Changing a minibinder against a phage family protein

The target was a phage family protein from Oscillospiraceae, possibly a single domain of it.

Target sequence: MGLERRIYRFVDSGSDPIGIFISRLEPKMQQKIRTQIKVLTAPQCSFQPPLVKAFRLDRYKGFYELRIRLRQMVRIIFYINTEGDIVLLHGFVKRHERATEQALETARARKLALASGTAGITKLDFISGGDFDAKTL

Starting binder: ERDSYSKEEIRRTIRRYYEIFRSKGVSNAEAKEVLVDILQWFREDSGIDDDDFDAFLLLILELVRSN

The two are predicted to dock like this:
Amino acid sequence: MGLERRIYRFVDSGSDPIGIFISRLEPKMQQKIRTQIKVLTAPQCSFQPPLVKAFRLDRYKGFYELRIRLRQMVRIIFYINTEGDIVLLHGFVKRHERATEQALETARARKLALASGTAGITKLDFISGGDFDAKTL
Amino acid sequence: ERDSYSKEEIRRTIRRYYEIFRSKGVSNAEAKEVLVDILQWFREDSGIDDDDFDAFLLLILELVRSN
């Protein structure tokens, strides 16, 4: 039995693009994201469809998307770091098939920025009671 | 890439996610909502028929009722 995974998110020069993206969604979608993110922390999470998709193309190998559905089809692209923890890179609304490739290019650029040290990550802390730390959104 | 899913694989996936939600203190109402989304995505990806969809939906209802 592995330990629960920690969740981090990409930040750049004091900007929190994932937090900004989520804050603009309707409240029920934000709640659904909080609920489904808990799946990623579980050691039993297999990163398989339908909630999580792993990308197979060599260019995007190692990237995943978390899939959240309400009126909008929201996706959050992430990768798993060498410690087994989750790093959220980019959130978007999927309106057409080209949206995913555009989002993957953004996520790839962000991962490269993390590797080069020009950007950073911040930890998502759960508030007492096991909830997602909403003030970081 | 879409994969073909057996009925047993779909059942196992539904039970696994339910177990995760239970372990994380997710309410039955919230868990049911996401499990139904899972089932709808299986329908879209695998083309499960209406009878199988109803059977999987009954599984979800039984899981959230019997906790």

All structures, and every rise or fall in binding, were computed predictions that no measurement confirmed.

1. The first candidate combined F21L and D45N, and its predicted affinity was higher than the starting binder's. In helix 1, leucine kept phenylalanine's contact with target Val39 but no longer reached Thr35. In helix 2, neutral Asn45 gave up a salt bridge to target Arg67. These losses did not explain the gain, though binder Arg16 found a hydrogen bond to the target backbone. This became the current lead.

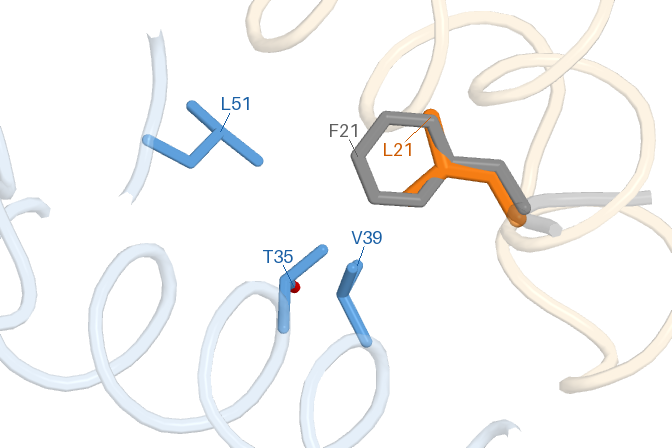
F21L beside target Thr35, Val39 and Leu51, with the old side chain gray, the new one orange and target residues blue. Each close-up shows one of several predicted models, with close polar atoms joined by dashes; only those that persist from model to model count as bonds in the text.

2. With D37G and W41D in helix 2, the binder ranked better, and both changes were carried forward. Gly37 lost the salt bridge to target Lys32. Trp41 had rested on target Pro49 and Pro50, whereas Asp41 lay against Arg69 and paired with Arg75. An acid plausibly suited this arginine-rich patch, but the whole binder also shifted, so neither change could take sole credit.

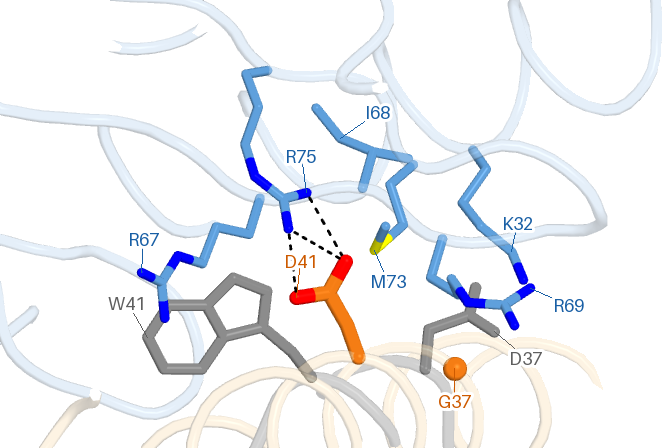
W41D and D37G near target Lys32, Arg69 and Arg75, with the old binder laid onto the new pose.

3. Next came D3N with E30R, and predicted affinity fell sharply. Asp3, in the binder's opening loop, had formed salt bridges with target Lys53 and Arg67; asparagine held neither. In helix 2, Arg30 traded a hydrogen bond to target Thr35 for contact with Gln31. Removing acids probably hurt against such a basic surface.

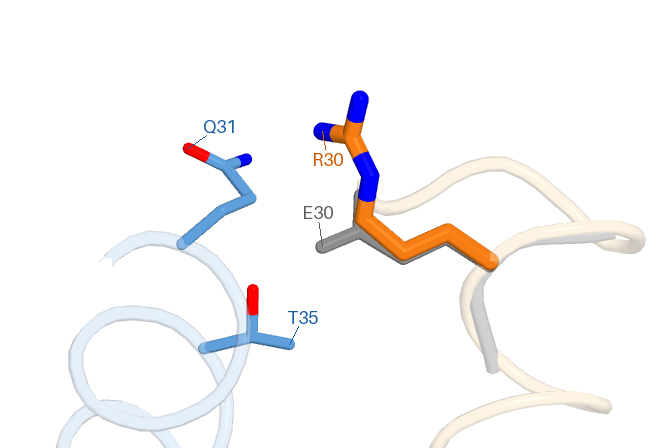
E30R with target Gln31 and Thr35.

4. The helix 2 pair E33M and I38L was predicted to bind worse than the current lead. Glu33 had only grazed target Lys28 and Lys32, and Met33 made a backbone hydrogen bond to Lys32. Leu38 kept isoleucine's contacts with target Pro50 and Leu51 but lost Gln36. Either the missing charge or the altered shape could have been responsible.

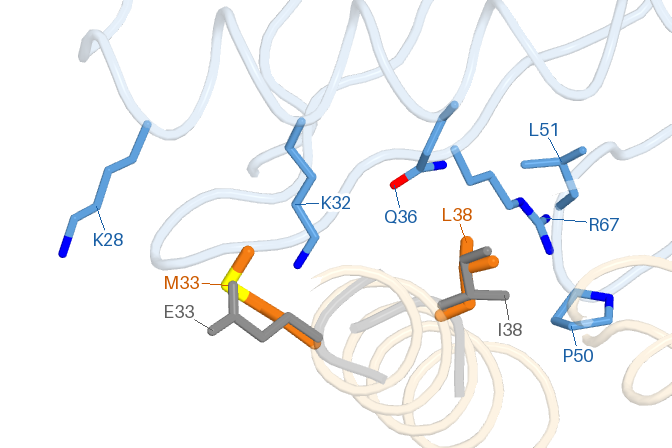
I38L and E33M near target Lys32, Gln36, Pro50 and Leu51.

5. Pairing V26L with E30R gave a far lower predicted affinity. In the loop between the binder's helices, Leu26 left target Thr35 for Ala134, while Arg30 lost the hydrogen bond to Thr35 and found no stable partner. This second setback with E30R cast suspicion on the charge reversal, although it was not tested alone.

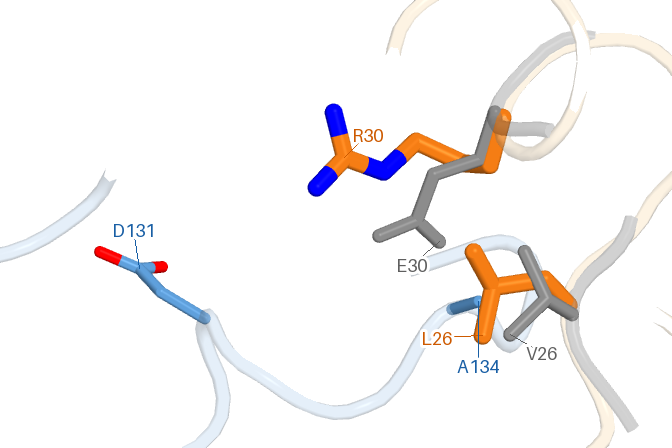
E30R and V26L near target Asp131 and Ala134, with the old binder laid onto the new pose.

6. T13Q with D41S ranked about level with the current lead and was not kept. In helix 1, Gln13 touched target Gln48 and Pro50 but lacked threonine's hydrogen bond to Gln48. Ser41 lost the salt bridge to target Arg75. New contacts, including binder Glu9 bonding to target Gln48, may have compensated.

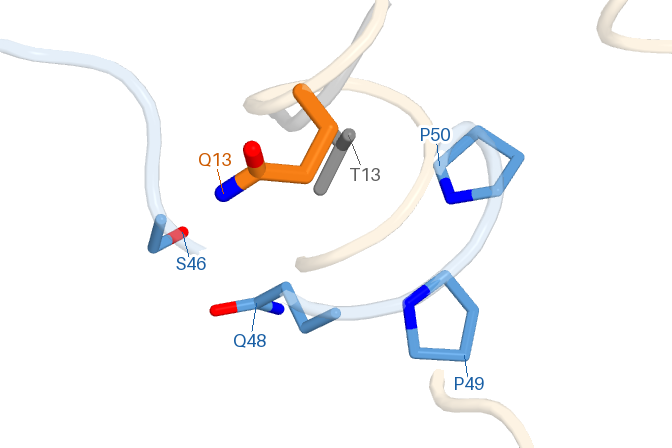
T13Q beside target Ser46, Gln48, Pro49 and Pro50.

7. The candidate carrying R16F and E30Y ranked far worse. Binder Arg16 and Glu30 had hydrogen-bonded to target Ser46 and Thr35, respectively. Bulky aromatics may have fitted these polar sites poorly, but the complex could not be modelled reliably enough to tell.

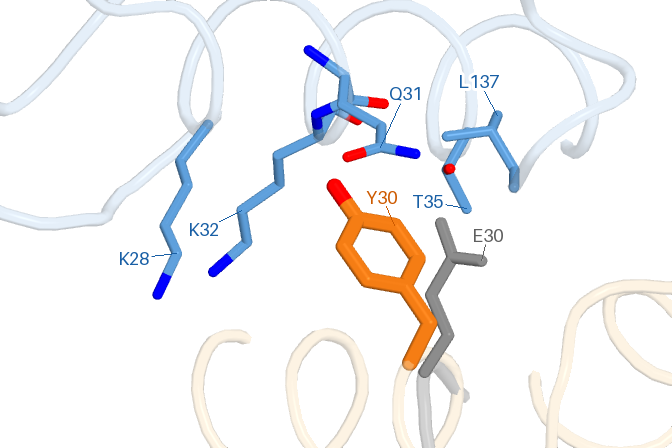
E30Y near target Lys28, Gln31, Lys32 and Thr35.

8. For I20T plus F42I, predicted affinity dropped steeply. Binder Ile20 had nestled against target Val39, Ala42, Gln44 and Cys45, and Phe42 had covered Pro49 and Pro50. No dependable pose emerged. Shrinking both side chains, and making one polar, presumably weakened the hydrophobic center of the interface.

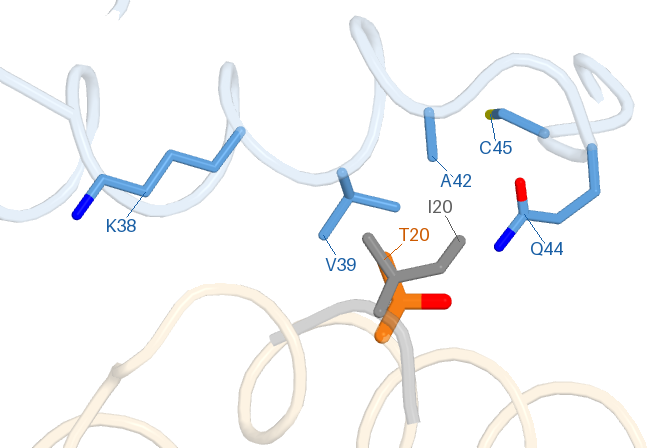
I20T among target Val39, Ala42, Gln44 and Cys45.

9. On its own, D3E lowered predicted affinity. Glutamate preserved the charge, yet it did not maintain aspartate's salt bridges to target Lys53 and Arg67. Binder Tyr17 also lost a hydrogen bond to the backbone of target Ser46. In this background, the longer acid apparently failed to settle against its partners.

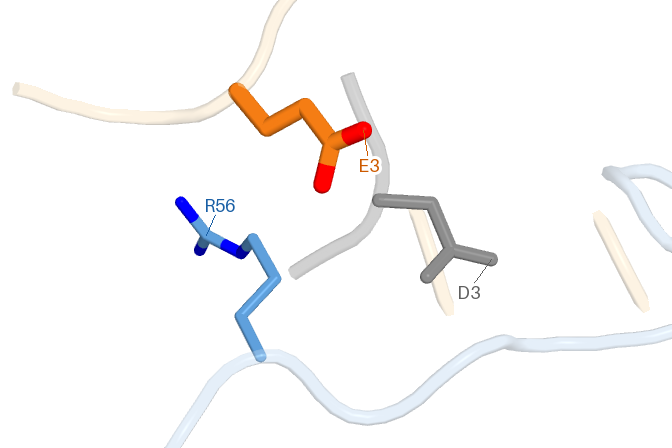
D3E and target Arg56, with the old binder laid onto the new pose.

10. K24P together with E44D was predicted to bind much worse. Binder Lys24 had paired with target Glu4, hydrogen-bonded to Thr41 and leaned on Lys38; binder Glu44 had paired with target Arg69. The new placement was too uncertain to interpret. Proline could not supply lysine's charge and may have distorted helix 1, while aspartate had less reach than glutamate.

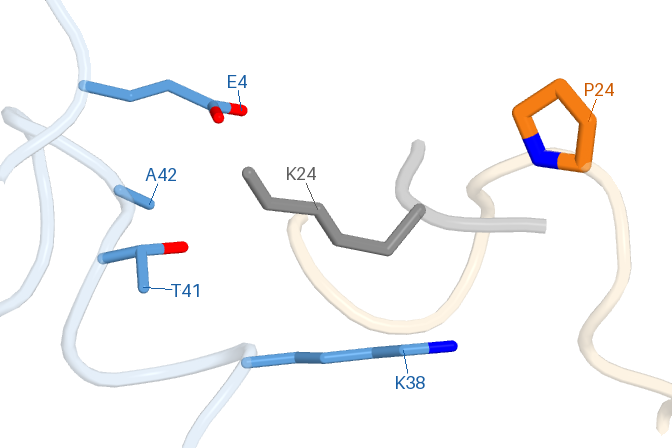
K24P near target Glu4, Lys38 and Thr41, with the variant laid onto the earlier design's pose.

11. The single change T13A raised predicted affinity and gave a new lead. Alanine still touched target Gln48, but without threonine's hydrogen bond or its contact with Pro50. Binder Arg16 regained a hydrogen bond to the backbone of target Gln44. A small, helix-favoring residue may have helped helix 1 sit against this target loop.

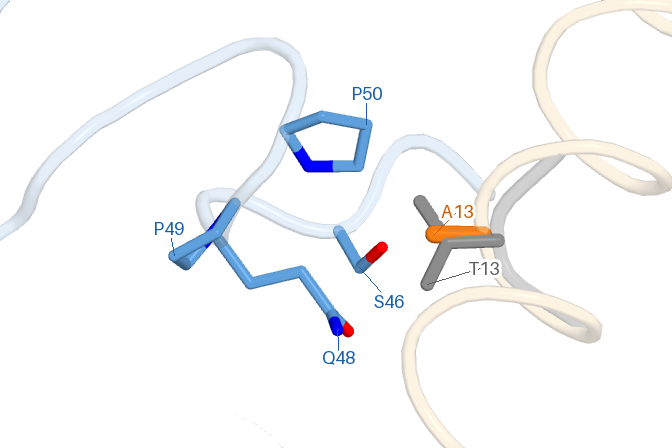
T13A beside target Ser46, Gln48, Pro49 and Pro50.

12. I38T left predicted affinity essentially unchanged, so the current lead stayed. Threonine lost isoleucine's contact with target Gln36 but kept Pro50 and Leu51, and binder Ile14 now touched Pro50. The site apparently did not require a large hydrophobic side chain.

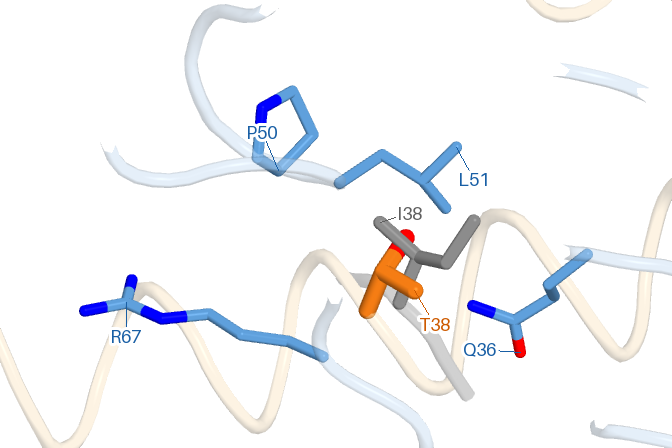
I38T with target Gln36, Pro50, Leu51 and Arg67.

13. Combining I38M and D41W produced a much worse ranking. No trustworthy pose was found to compare with binder Ile38 against target Gln36, Pro50 and Leu51, or Asp41 against Arg69, Met73 and Arg75. Tryptophan had been accommodated in the starting binder, but here it removed the charge paired with Arg75 and may have crowded Met38.

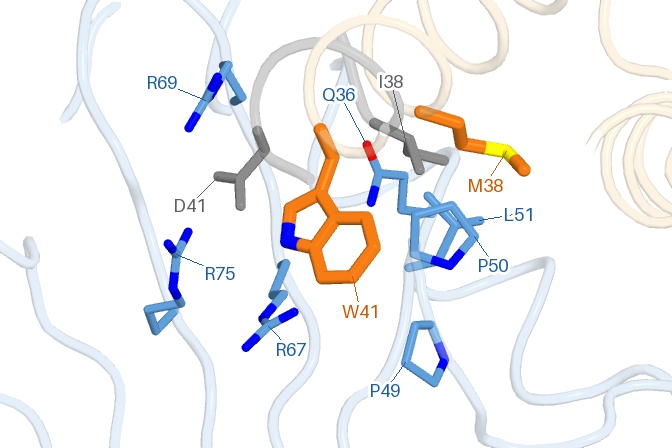
D41W and I38M near target Pro50, Leu51, Arg69 and Arg75.

14. With D41E alone, predicted affinity was far lower. Glutamate kept the salt bridge to target Arg75 and even added one to Arg69. However, it lost contact with Met73, and binder Asn45 lost its hydrogen bond to target Lys94. The extra length perhaps disturbed the local fit, though the contacts hardly explained so large a fall.

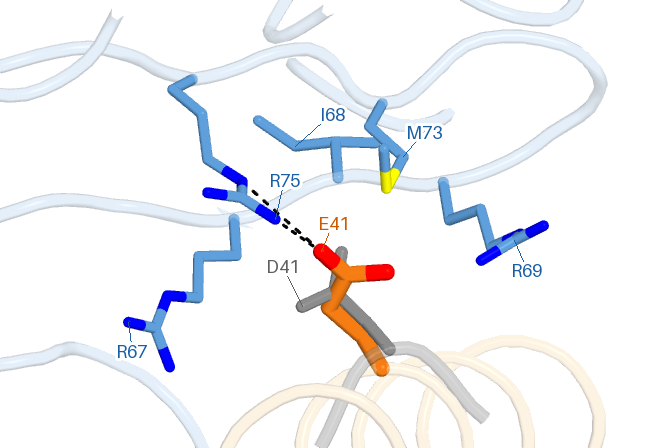
D41E among target Arg67, Arg69, Met73 and Arg75.

15. S4E and Y17M together ranked much like the current lead and were not adopted. Binder Ser4 had scarcely met the target, and Glu4 made no lasting contact. In helix 1, Met17 kept target Pro50 and Leu51 but lost tyrosine's contact with Val39 and its hydrogen bonds to the Ser46 and Gln48 backbone. Hydrophobic coverage may have mattered more here than the hydroxyl.

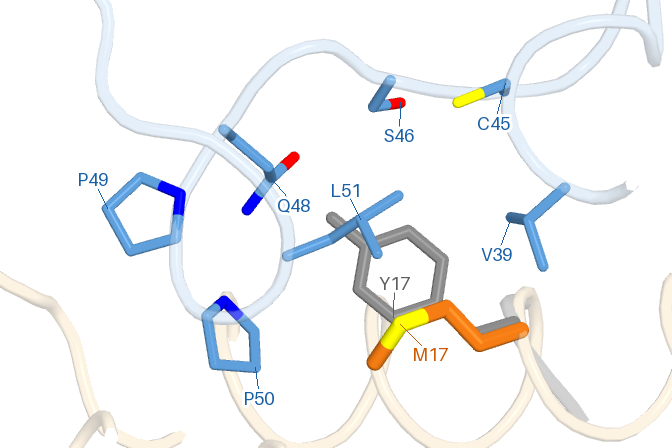
Y17M near target Val39, Ser46, Gln48, Pro50 and Leu51.

16. Predicted affinity fell when I38A was joined with D41S. Ala38 still reached target Pro50 and Leu51, though not Gln36. Ser41 offered target Arg75 a hydrogen bond in place of a salt bridge and lost Arg69 and Met73. Since D41S had been tolerated alongside T13Q, the cost may have come from trimming neighboring side chains together.

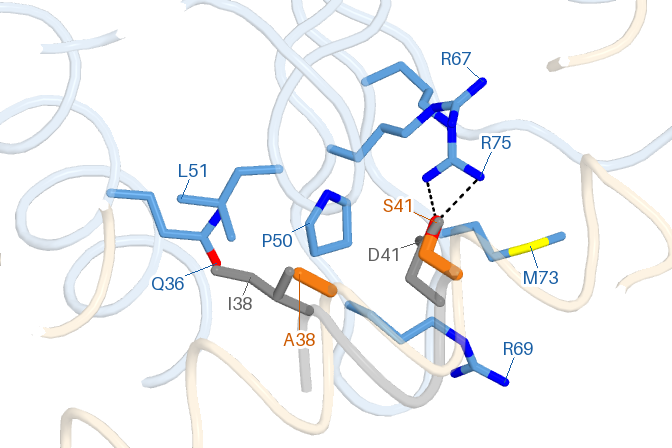
D41S and I38A near target Pro50, Leu51, Arg69 and Arg75.

17. D3E, now paired with V34I, was predicted to bind better, and both changes entered the current lead. This time Glu3 kept the salt bridges to target Lys53 and Arg67. In helix 2, Ile34 extended valine's contact with target Gln36 to Lys32 and Thr35. The added packing was a plausible contributor, but V34I was not tested alone, and the background now included Ala13.

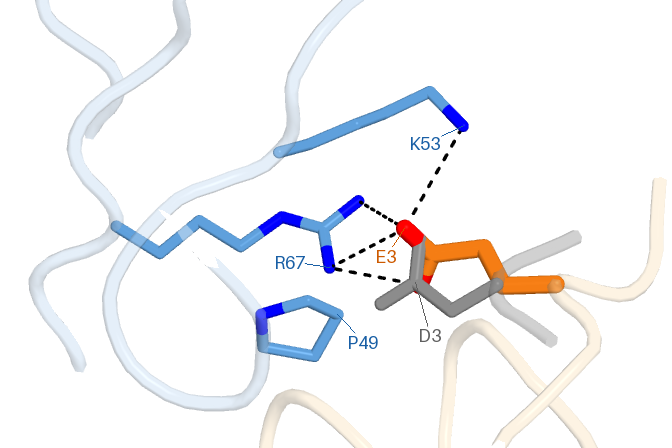
D3E with target Pro49, Lys53 and Arg67.

18. I38A with N45D ranked better, and both were kept. Ala38 preserved the contacts with target Pro50 and Leu51. Asn45 had hydrogen-bonded to target Lys94; the restored aspartate formed salt bridges with Arg67, Arg75 and Lys94. These attractions probably outweighed repulsion from nearby target Glu65 and Glu97, although alanine's share could not be separated.

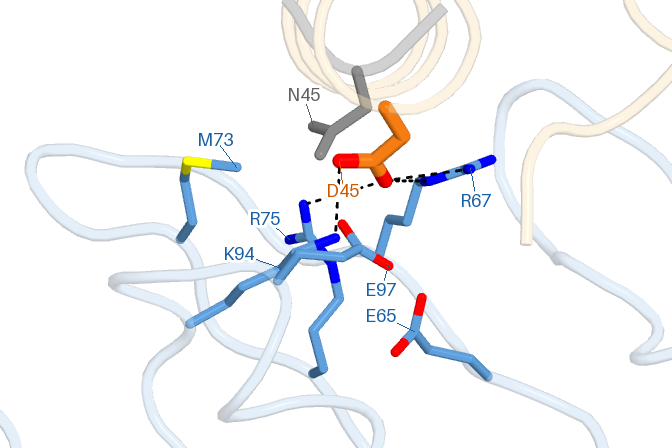
N45D among target Glu65, Arg67, Arg75, Lys94 and Glu97.

That last candidate was the best overall, ranking far better than the start with a confidently predicted interface. It carried D3E, T13A, F21L, V34I, D37G, I38A and W41D, with position 45 back at its original aspartate.

Final binder: ERESYSKEEIRRAIRRYYEILRSKGVSNAEAKEILVGALQDFREDSGIDDDDFDAFLLLILELVRSN

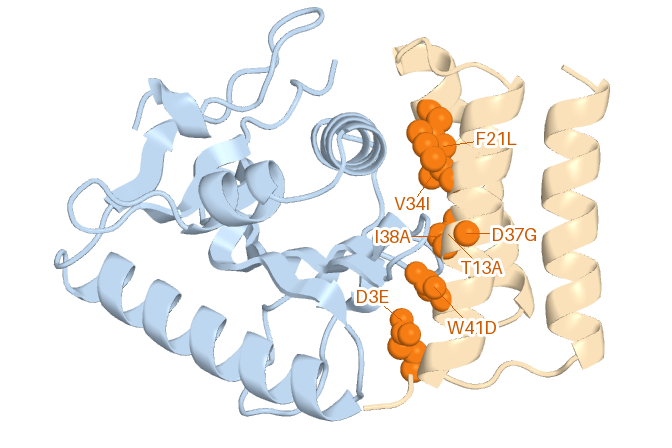
The whole final complex, with the target pale blue, the binder pale orange and side chains that differ from the start as orange spheres.

The predictions favored a hydrophobic center flanked by acids. Binder Tyr17, Ile20 and Leu21 covered target Val39, while Ile10, Ile14, Ala38 and Phe42 gathered around the stretch from Pro49 to Leu51, and Ile34 met Gln36. Alanine suited position 13, and position 38 could be small. Binder Asp41, Glu44 and Asp45 engaged the target's basic patch of Arg67, Arg69, Arg75 and Lys94. An acid at position 3 also reached that patch, with its preferred length depending on context, and binder Lys24 supplied a positive partner for target Glu4.

The clearest thing to avoid was lengthening binder Asp41 to glutamate. On the weaker evidence of paired changes, the predictions also disfavored arginine or tyrosine at position 30, removing the charge at 3, proline at 24, shrinking Ile20 and Phe42 together, and tryptophan at 41 beside methionine at 38.